# Tuning a minibinder against an MpsC domain protein

The target is a Na+-translocating membrane potential-generating system MpsC domain-containing protein from Pleurocapsales.

Target sequence: MNKKVIRTKEIENLLSQKIRDAYQDRLEHKLDKVSYKLFDHTLVVMLEGITTSPEKVLRNNDRIYLANQVREVIDNVMQSQIQEIIEEVFDIKVVDFLSDTTIDNNLTGAIAIFEFKPNSI

Starting minibinder sequence: SSRKRAFISFLRFLFEAIARQGNRYFRNDREMEEAMEELLEVFEDYLDDFDDDEYERLVRLKRRAVRRRR

Backbone model:
Amino acid sequence: MNKKVIRTKEIENLLSQKIRDAYQDRLEHKLDKVSYKLFDHTLVVMLEGITTSPEKVLRNNDRIYLANQVREVIDNVMQSQIQEIIEEVFDIKVVDFLSDTTIDNNLTGAIAIFEFKPNSI
Amino acid sequence: SSRKRAFISFLRFLFEAIARQGNRYFRNDREMEEAMEELLEVFEDYLDDFDDDEYERLVRLKRRAVRRRR
């Protein structure tokens, strides 16, 4: 196995593990999948299975407006933590960060723009 | 019971976030208070299983969020 391939896999595992841990620690929630793509100064992160069981209870009780407010709170808090994790794993400052959630597809997408082009991956 | 712990953690997470920066998520204090009360109402079946300390913590967080401007 090529050492370059091993480093890339190690970064993938570390990023995924830290993001999964954040959701488990804050919300007691297990994500279905964490994936990413890196190109130039840009990292795209995709989180699948983001809807929590309590949110499903709100929606099943026809409390859709409240469920949407709750999602905004969750996303705002987790956006900050995801950005910190990305900076920690890559050891590069993130100068721009965008994220949003599509409830219908059970998906959160995030885009991080690095100050410098990452050397690894 | 693990489901109940998840719901308690969920409410605590929300109430802490709202108490810290509620204006980011709600138009005014009335809407914020109504949302927090509605959350407690929806999950009231699980509140009987809260220990007294967890319930009191949630109530304190709600009061702090409501009163930070008054």

Every structure described here, and every rise, fall or tie in the ranking, is a computational estimate rather than a measurement.

## 1. A17E + Y25N + F26N + L39Y

This variant ranked far lower than the starting design and could not be placed reliably on the target. In the binder's first helix, Ala17 had lain at the edge of target Val73 and Val77. In the following loop, Tyr25 had rested on target Glu72, Val73 and Asn76, hydrogen-bonding to the last, while Phe26 met target Gln69. Leu39, in the second helix, had touched target Leu58 and Leu66. Losing both loop rings, charging a greasy spot and enlarging Leu39 could each have done harm.

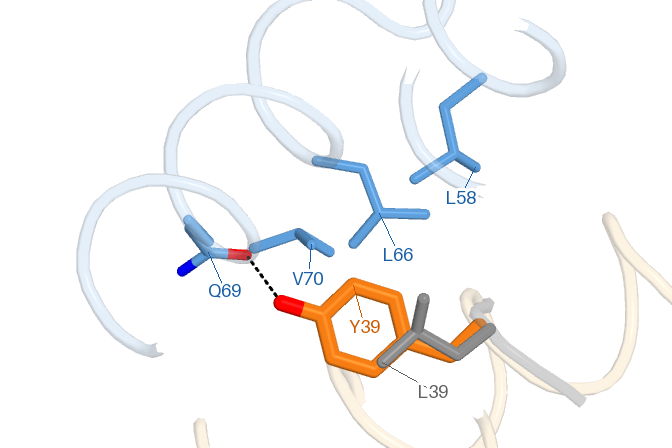
Binder change L39Y is shown with target Leu58, Leu66, Gln69 and Val70, with the old side chain in gray, the new one in orange and target residues in blue. Here and below, any dashes link polar atoms that lie close in one sampled model; the text follows the consensus of the predictions, so the two can differ.

## 2. S9N + L39Y

The pair ranked lower than the starting design. Binder Asn9, in the first helix, hydrogen-bonded to target Glu28, which serine had simply touched. Tyr39 kept leucine's partners, reached target Val70 and hydrogen-bonded to the backbone of target Leu66. However, neighbouring binder Glu38 no longer lay against target Arg63. The larger ring may have disturbed the local fit, and the new hydrogen bonds brought no net gain.

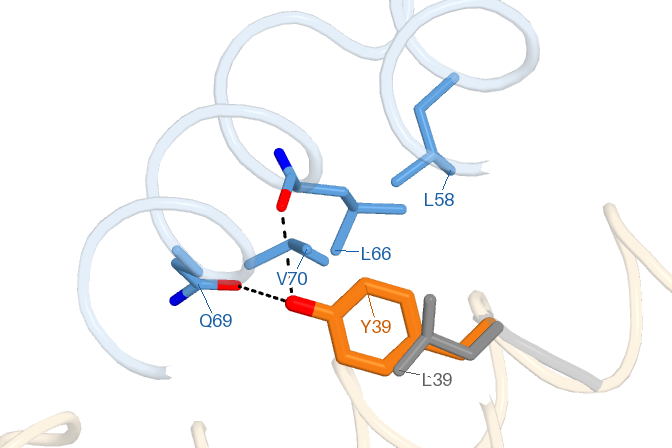
Binder change L39Y is shown beside target Leu58, Leu66, Gln69 and Val70.

## 3. F7K + F10M + F26H

These changes ranked far lower, leaving no trustworthy model of the complex. In the binder's first helix, Phe7 had covered target Ser53, Pro54 and Val57, and Phe10 had met target Pro54, Glu55 and Val70. Aromatic rings sit well against proline, so replacing both with flexible chains, one of them charged, plausibly loosened this region. The more polar histidine at binder position 26 may have added to the cost.

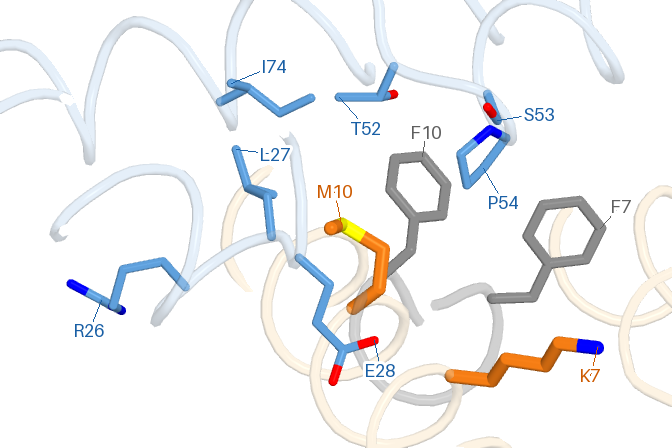
Binder changes F10M + F7K, with the variant laid onto the earlier design's pose, are shown near target Leu27, Thr52, Ser53, Pro54 and Ile74.

## 4. R5Y + F13K + A17G + L39R

The ranking fell sharply, and again no dependable binding arrangement emerged. Binder Phe13, in the first helix, had nestled among target Arg26, Leu27, Ile74, Val77 and Met78. Lysine there and arginine at binder position 39 both brought charge to largely hydrophobic sites, where shedding water is costly. Glycine at position 17 could also have weakened the helix, while binder Arg5 had only grazed target Glu28.

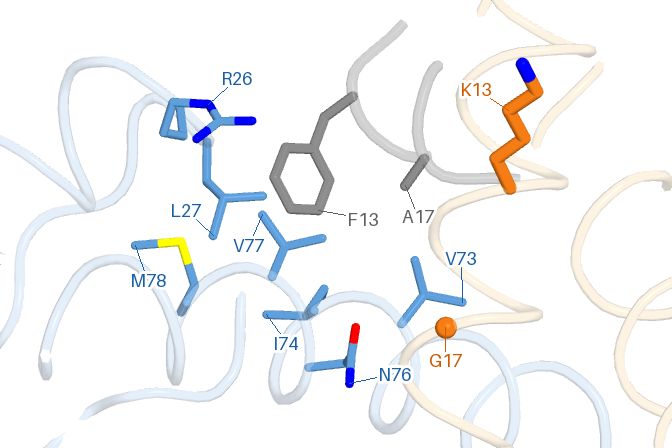
Binder changes F13K + A17G, with the variant laid onto the earlier design's pose, are shown near target Arg26, Leu27, Val73, Ile74, Val77 and Met78.

## 5. F10V + F13L + R24H

This combination ranked lower than the starting design. Binder Val10 held on to target Pro54 but lost Glu55 and Val70. Leu13 gained target Val73 while giving up Leu27 and Met78. In the binder's loop, His24 brushed target Glu72 where arginine had brushed Asn76, and Phe26 lost target Gln69. The smaller side chains at positions 10 and 13 were still hydrophobic but probably filled their sites less well.

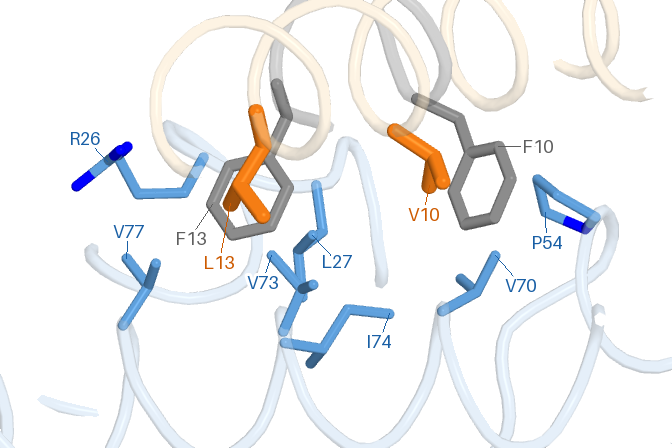
Binder changes F13L + F10V are shown with target Arg26, Leu27, Pro54, Val70, Val73, Ile74 and Val77.

## 6. F10W + I18M + Q21D

The variant ranked far higher and became the current lead, with all three changes carried forward. Binder Trp10 kept phenylalanine's partners, extended to target Thr52 and Ile74, and hydrogen-bonded to Thr52. Tryptophan offers a broad ring with an NH donor, which suits a hydrophobic site with a polar rim.

Binder Met18, in the first helix, settled against target Val73, which isoleucine had hardly reached. Asp21, in the loop, lost glutamine's faint contact with target Asn76. Trp10 looked the likeliest contributor, although it was not tested alone.

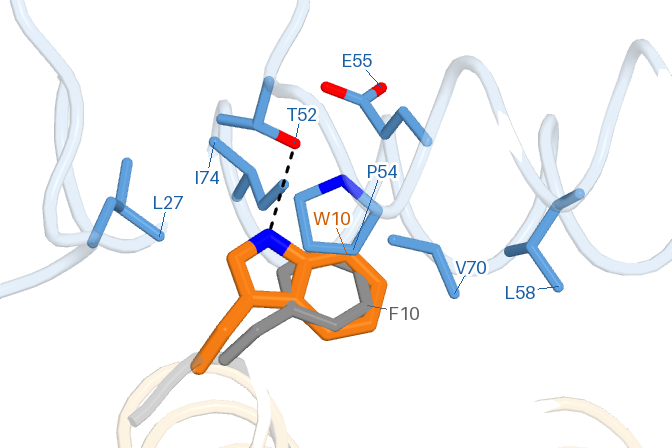
Binder change F10W is shown among target Leu27, Thr52, Pro54, Glu55, Leu58, Val70 and Ile74.

## 7. F7T + F13Y + V42L + F43M

This set ranked lower than the current lead. Binder Thr7 only skimmed target Pro54, and Tyr13 lost target Ile74, perhaps because its hydroxyl suited the greasy site poorly. Binder Leu14 picked up that contact. In the second helix, Leu42 kept valine's contacts with target Leu58 and Arg63, and Met43 kept phenylalanine's with target Pro54, Val57 and Leu58. The visible losses therefore lay in the first helix.

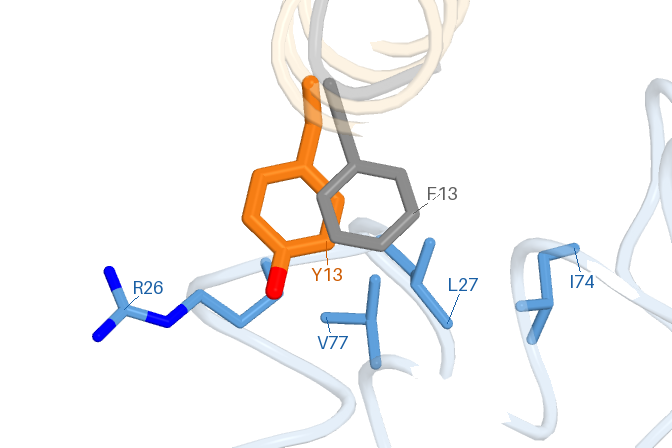
Binder change F13Y is shown with target Arg26, Leu27, Ile74 and Val77.

## 8. F13M + L39Y

Together these ranked far lower than the current lead, with no credible placement on the target. Methionine removed the flat ring that binder Phe13 had presented to target Arg26, Leu27, Ile74 and Val77. Tyrosine added bulk where binder Leu39 already reached target Leu58, Leu66 and Val70. Neither change introduced charge, which suggested that shape mattered as well as hydrophobicity.

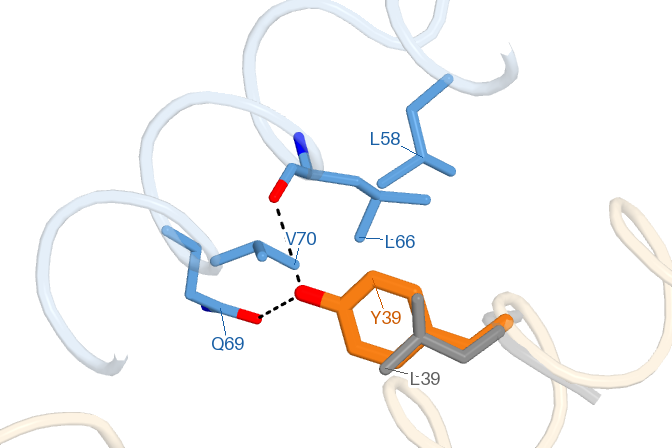
Binder change L39Y is shown against target Leu58, Leu66, Gln69 and Val70.

## 9. S9A + E38G + L39A

A large drop in rank followed these changes. Binder Glu38 had formed a salt bridge with target Arg63 and leaned on Leu66, whereas glycine scarcely met either. Ala39 retained only a trace of contact with target Leu66. Binder Ala9 sat more closely against target Glu28, and Val42 gained target Asn61, but these additions apparently could not offset the stripped face of the second helix.

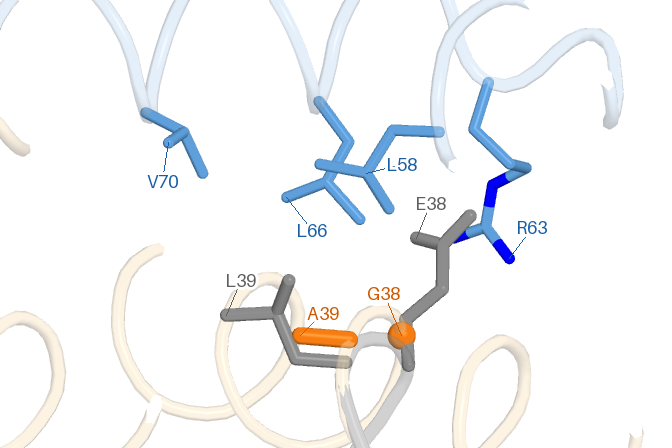
Binder changes E38G + L39A are shown with target Leu58, Arg63, Leu66 and Val70.

## 10. A6S + W10F + Y46F

The current lead ranked higher than this variant. Binder Ser6, in the first helix, added a hydrogen bond to alanine's contact with target Glu28. Returning position 10 to phenylalanine removed the hydrogen bond to target Thr52 and the contact with Glu55. In the second helix, Phe46 lost tyrosine's contact with target Val57, and Leu39 lost target Val70. The result supported a role for Trp10 without isolating it.

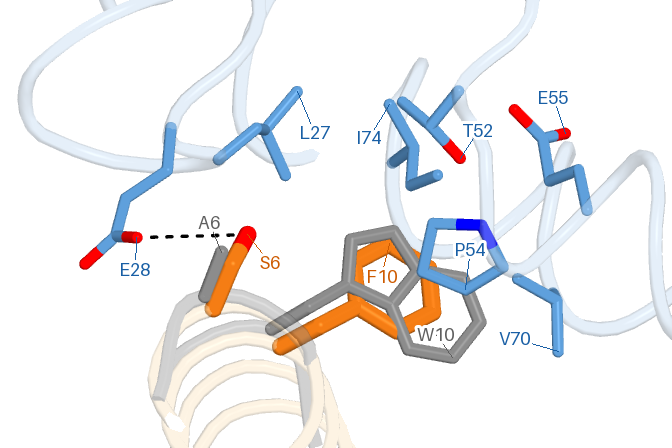
Binder changes W10F + A6S are shown near target Leu27, Glu28, Thr52, Pro54, Glu55, Val70 and Ile74.

## 11. F7D + E38A

These two changes ranked lower than the current lead. Binder Asp7 gave up target Ser53 and Val57 and left a charge at the edge of Pro54. Ala38 could not form the salt bridge to target Arg63 and hardly reached Leu66. Alanine favours helices, so lost contacts seemed a likelier explanation than a weakened second helix.

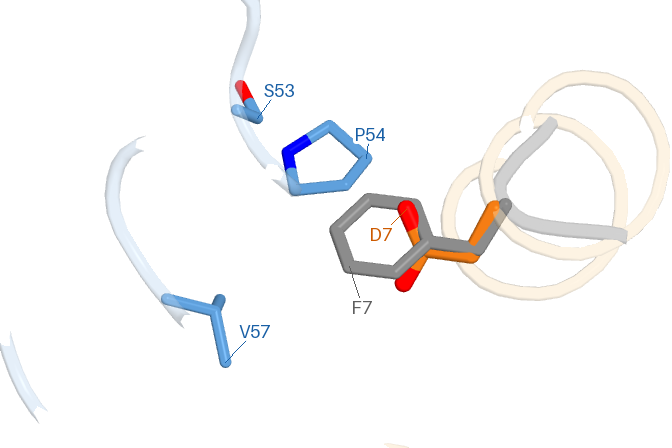
Binder change F7D is shown beside target Ser53, Pro54 and Val57.

## 12. F7V + L14T + F43L + A65L

This variant ranked about level with the current lead, which was kept. Binder Val7 only grazed target Pro54. Thr14, in the first helix, kept target Val70 but lost Val73, and Leu43 kept target Pro54 and Val57 but lost Leu58. Position 65, in the binder's third helix, stayed clear of the target. The contacts did not explain the tie, but it showed that the rings at positions 7 and 43 were dispensable in this combination.

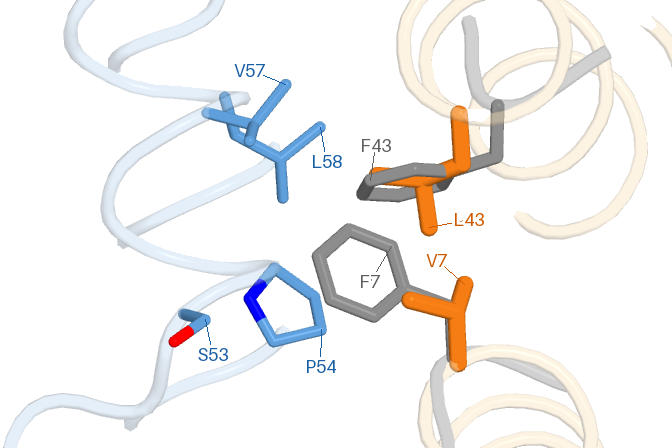
Binder changes F43L + F7V are shown with target Ser53, Pro54, Val57 and Leu58.

## 13. L14S + E38I

The pair ranked far lower than the current lead. Binder Ser14 almost lost touch with target Val70 and Val73; unlike threonine, it had no methyl group to offer them. Ile38 still lay against target Arg63 and Leu66 but could not make the salt bridge, and binder Val42 lost Arg63. Both the thinner hydrophobic contact and the missing charge may have mattered.

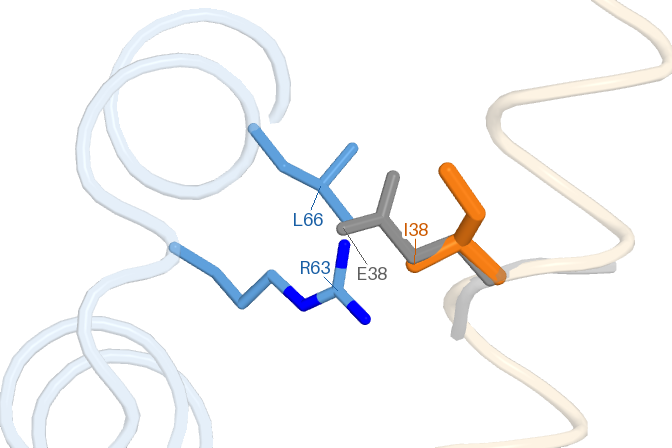
Binder change E38I is shown beside target Arg63 and Leu66.

## 14. F13W + F43R

This variant also ranked lower, though less steeply. Binder Trp13 kept phenylalanine's partners, but Arg43 made no lasting contact with the hydrophobic patch of target Pro54, Val57 and Leu58. Binder Phe7 lost target Ser53 and Val57, and Trp10 lost target Ile74. New contacts along the second helix, including a hydrogen bond from binder Asp45 to target Asn61, did not compensate. Either the extra bulk or the charge could have shifted the fit.

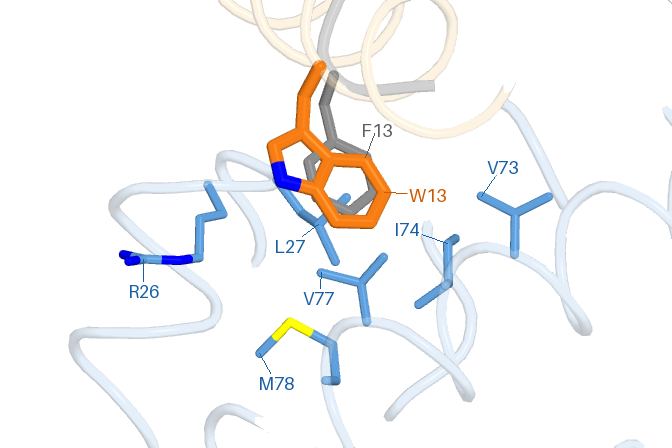
Binder change F13W is shown among target Arg26, Leu27, Val73, Ile74, Val77 and Met78.

## 15. R20E + E37S + F43I + E44R

These changes ranked higher, and all four passed into the current lead. Binder Ile43 touched only target Pro54, covering less than phenylalanine had, while Leu14 gained target Ile74. Glu20, in the first helix, lost arginine's faint contact with target Val77. Positions 37 and 44, in the second helix, had no persistent target partner before or after. The contacts explained little, and altered surface charge or a slight resettling of the helices may have helped.

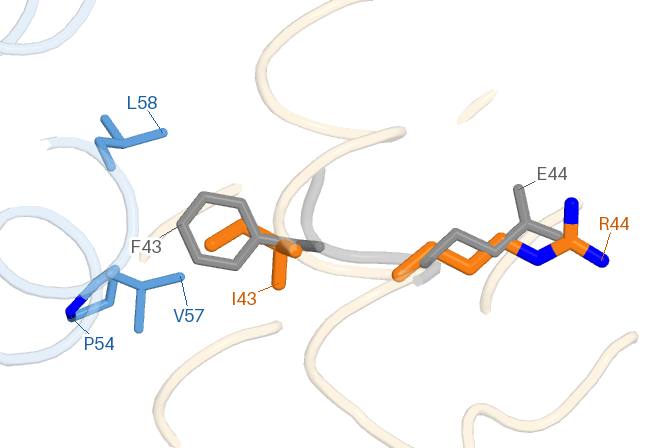
Binder changes F43I + E44R are shown with target Pro54, Val57 and Leu58.

## 16. M18F + L39F

The variant ranked far lower than the current lead and yielded no convincing complex. Binder Met18 had rested on target Val73, and Leu39 on target Leu58, Leu66 and Val70. Rigid rings may have crowded both sites. Phenylalanine lacks tyrosine's hydroxyl, so the result hinted that bulk was a problem at position 39, although M18F could also have been responsible.

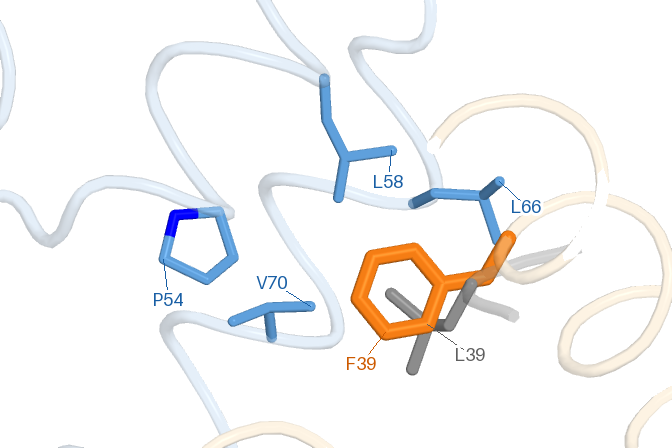
Binder change L39F is shown with target Pro54, Leu58, Leu66 and Val70.

## 17. D29V + F50M

This pair ranked higher and became the current lead. Binder position 29, in the second helix, and position 50, in the loop after it, made no sustained target contact before or after. Any benefit was presumably indirect, perhaps through the binder's own fold or charge.

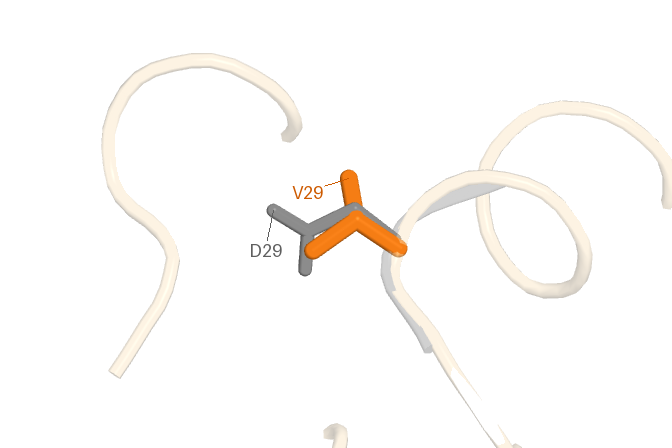
Binder change D29V is shown with no target residue close enough to be drawn.

## The resulting design

The best design was variant 17, which carried F10W + I18M + R20E + Q21D + D29V + E37S + F43I + E44R + F50M. It ranked far higher than the start, and its interface was predicted with confidence.

Final minibinder sequence: SSRKRAFISWLRFLFEAMAEDGNRYFRNVREMEEAMSELLEVIRDYLDDMDDDEYERLVRLKRRAVRRRR

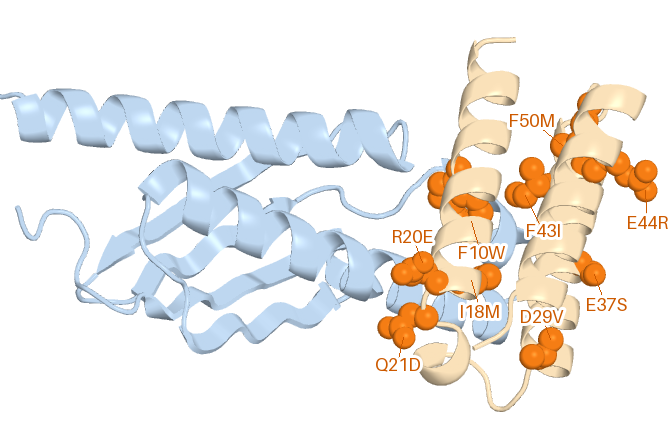
The whole final complex is shown with the target in pale blue, the binder in pale orange and side chains that differ from the start as orange spheres.

## What the predictions favor for this target

Because changes always came in groups, these preferences are inferences. On the binder's first helix, the predictions favored Trp10, spanning target Pro54 and Val70 and hydrogen-bonding to Thr52, and Phe13, set among target Arg26, Leu27, Ile74 and Val77. Binder Leu14 and Met18 added hydrophobic cover over target Val73. In the loop, Tyr25 kept its hydrogen bond to target Asn76, though it was changed only once.

On the second helix, the predictions favored Glu38 opposite target Arg63, and a medium-sized aliphatic Leu39 against target Leu58, Leu66 and Val70. Every variant that replaced binder Phe13, Glu38 or Leu39 ranked lower. Binder Val42 covered target Leu58, while positions 7 and 43, facing target Pro54 and Val57, allowed more than one hydrophobic side chain.

The patterns to avoid were charge at binder positions 7, 13, 39 or 43, smaller side chains at 10 or 13, serine at 14, rings or alanine at 39, and loss of the acid at 38. Overall, the predictions favored well-fitted hydrophobic side chains on both helices, supported by the hydrogen bond to target Thr52 and the salt bridge to target Arg63.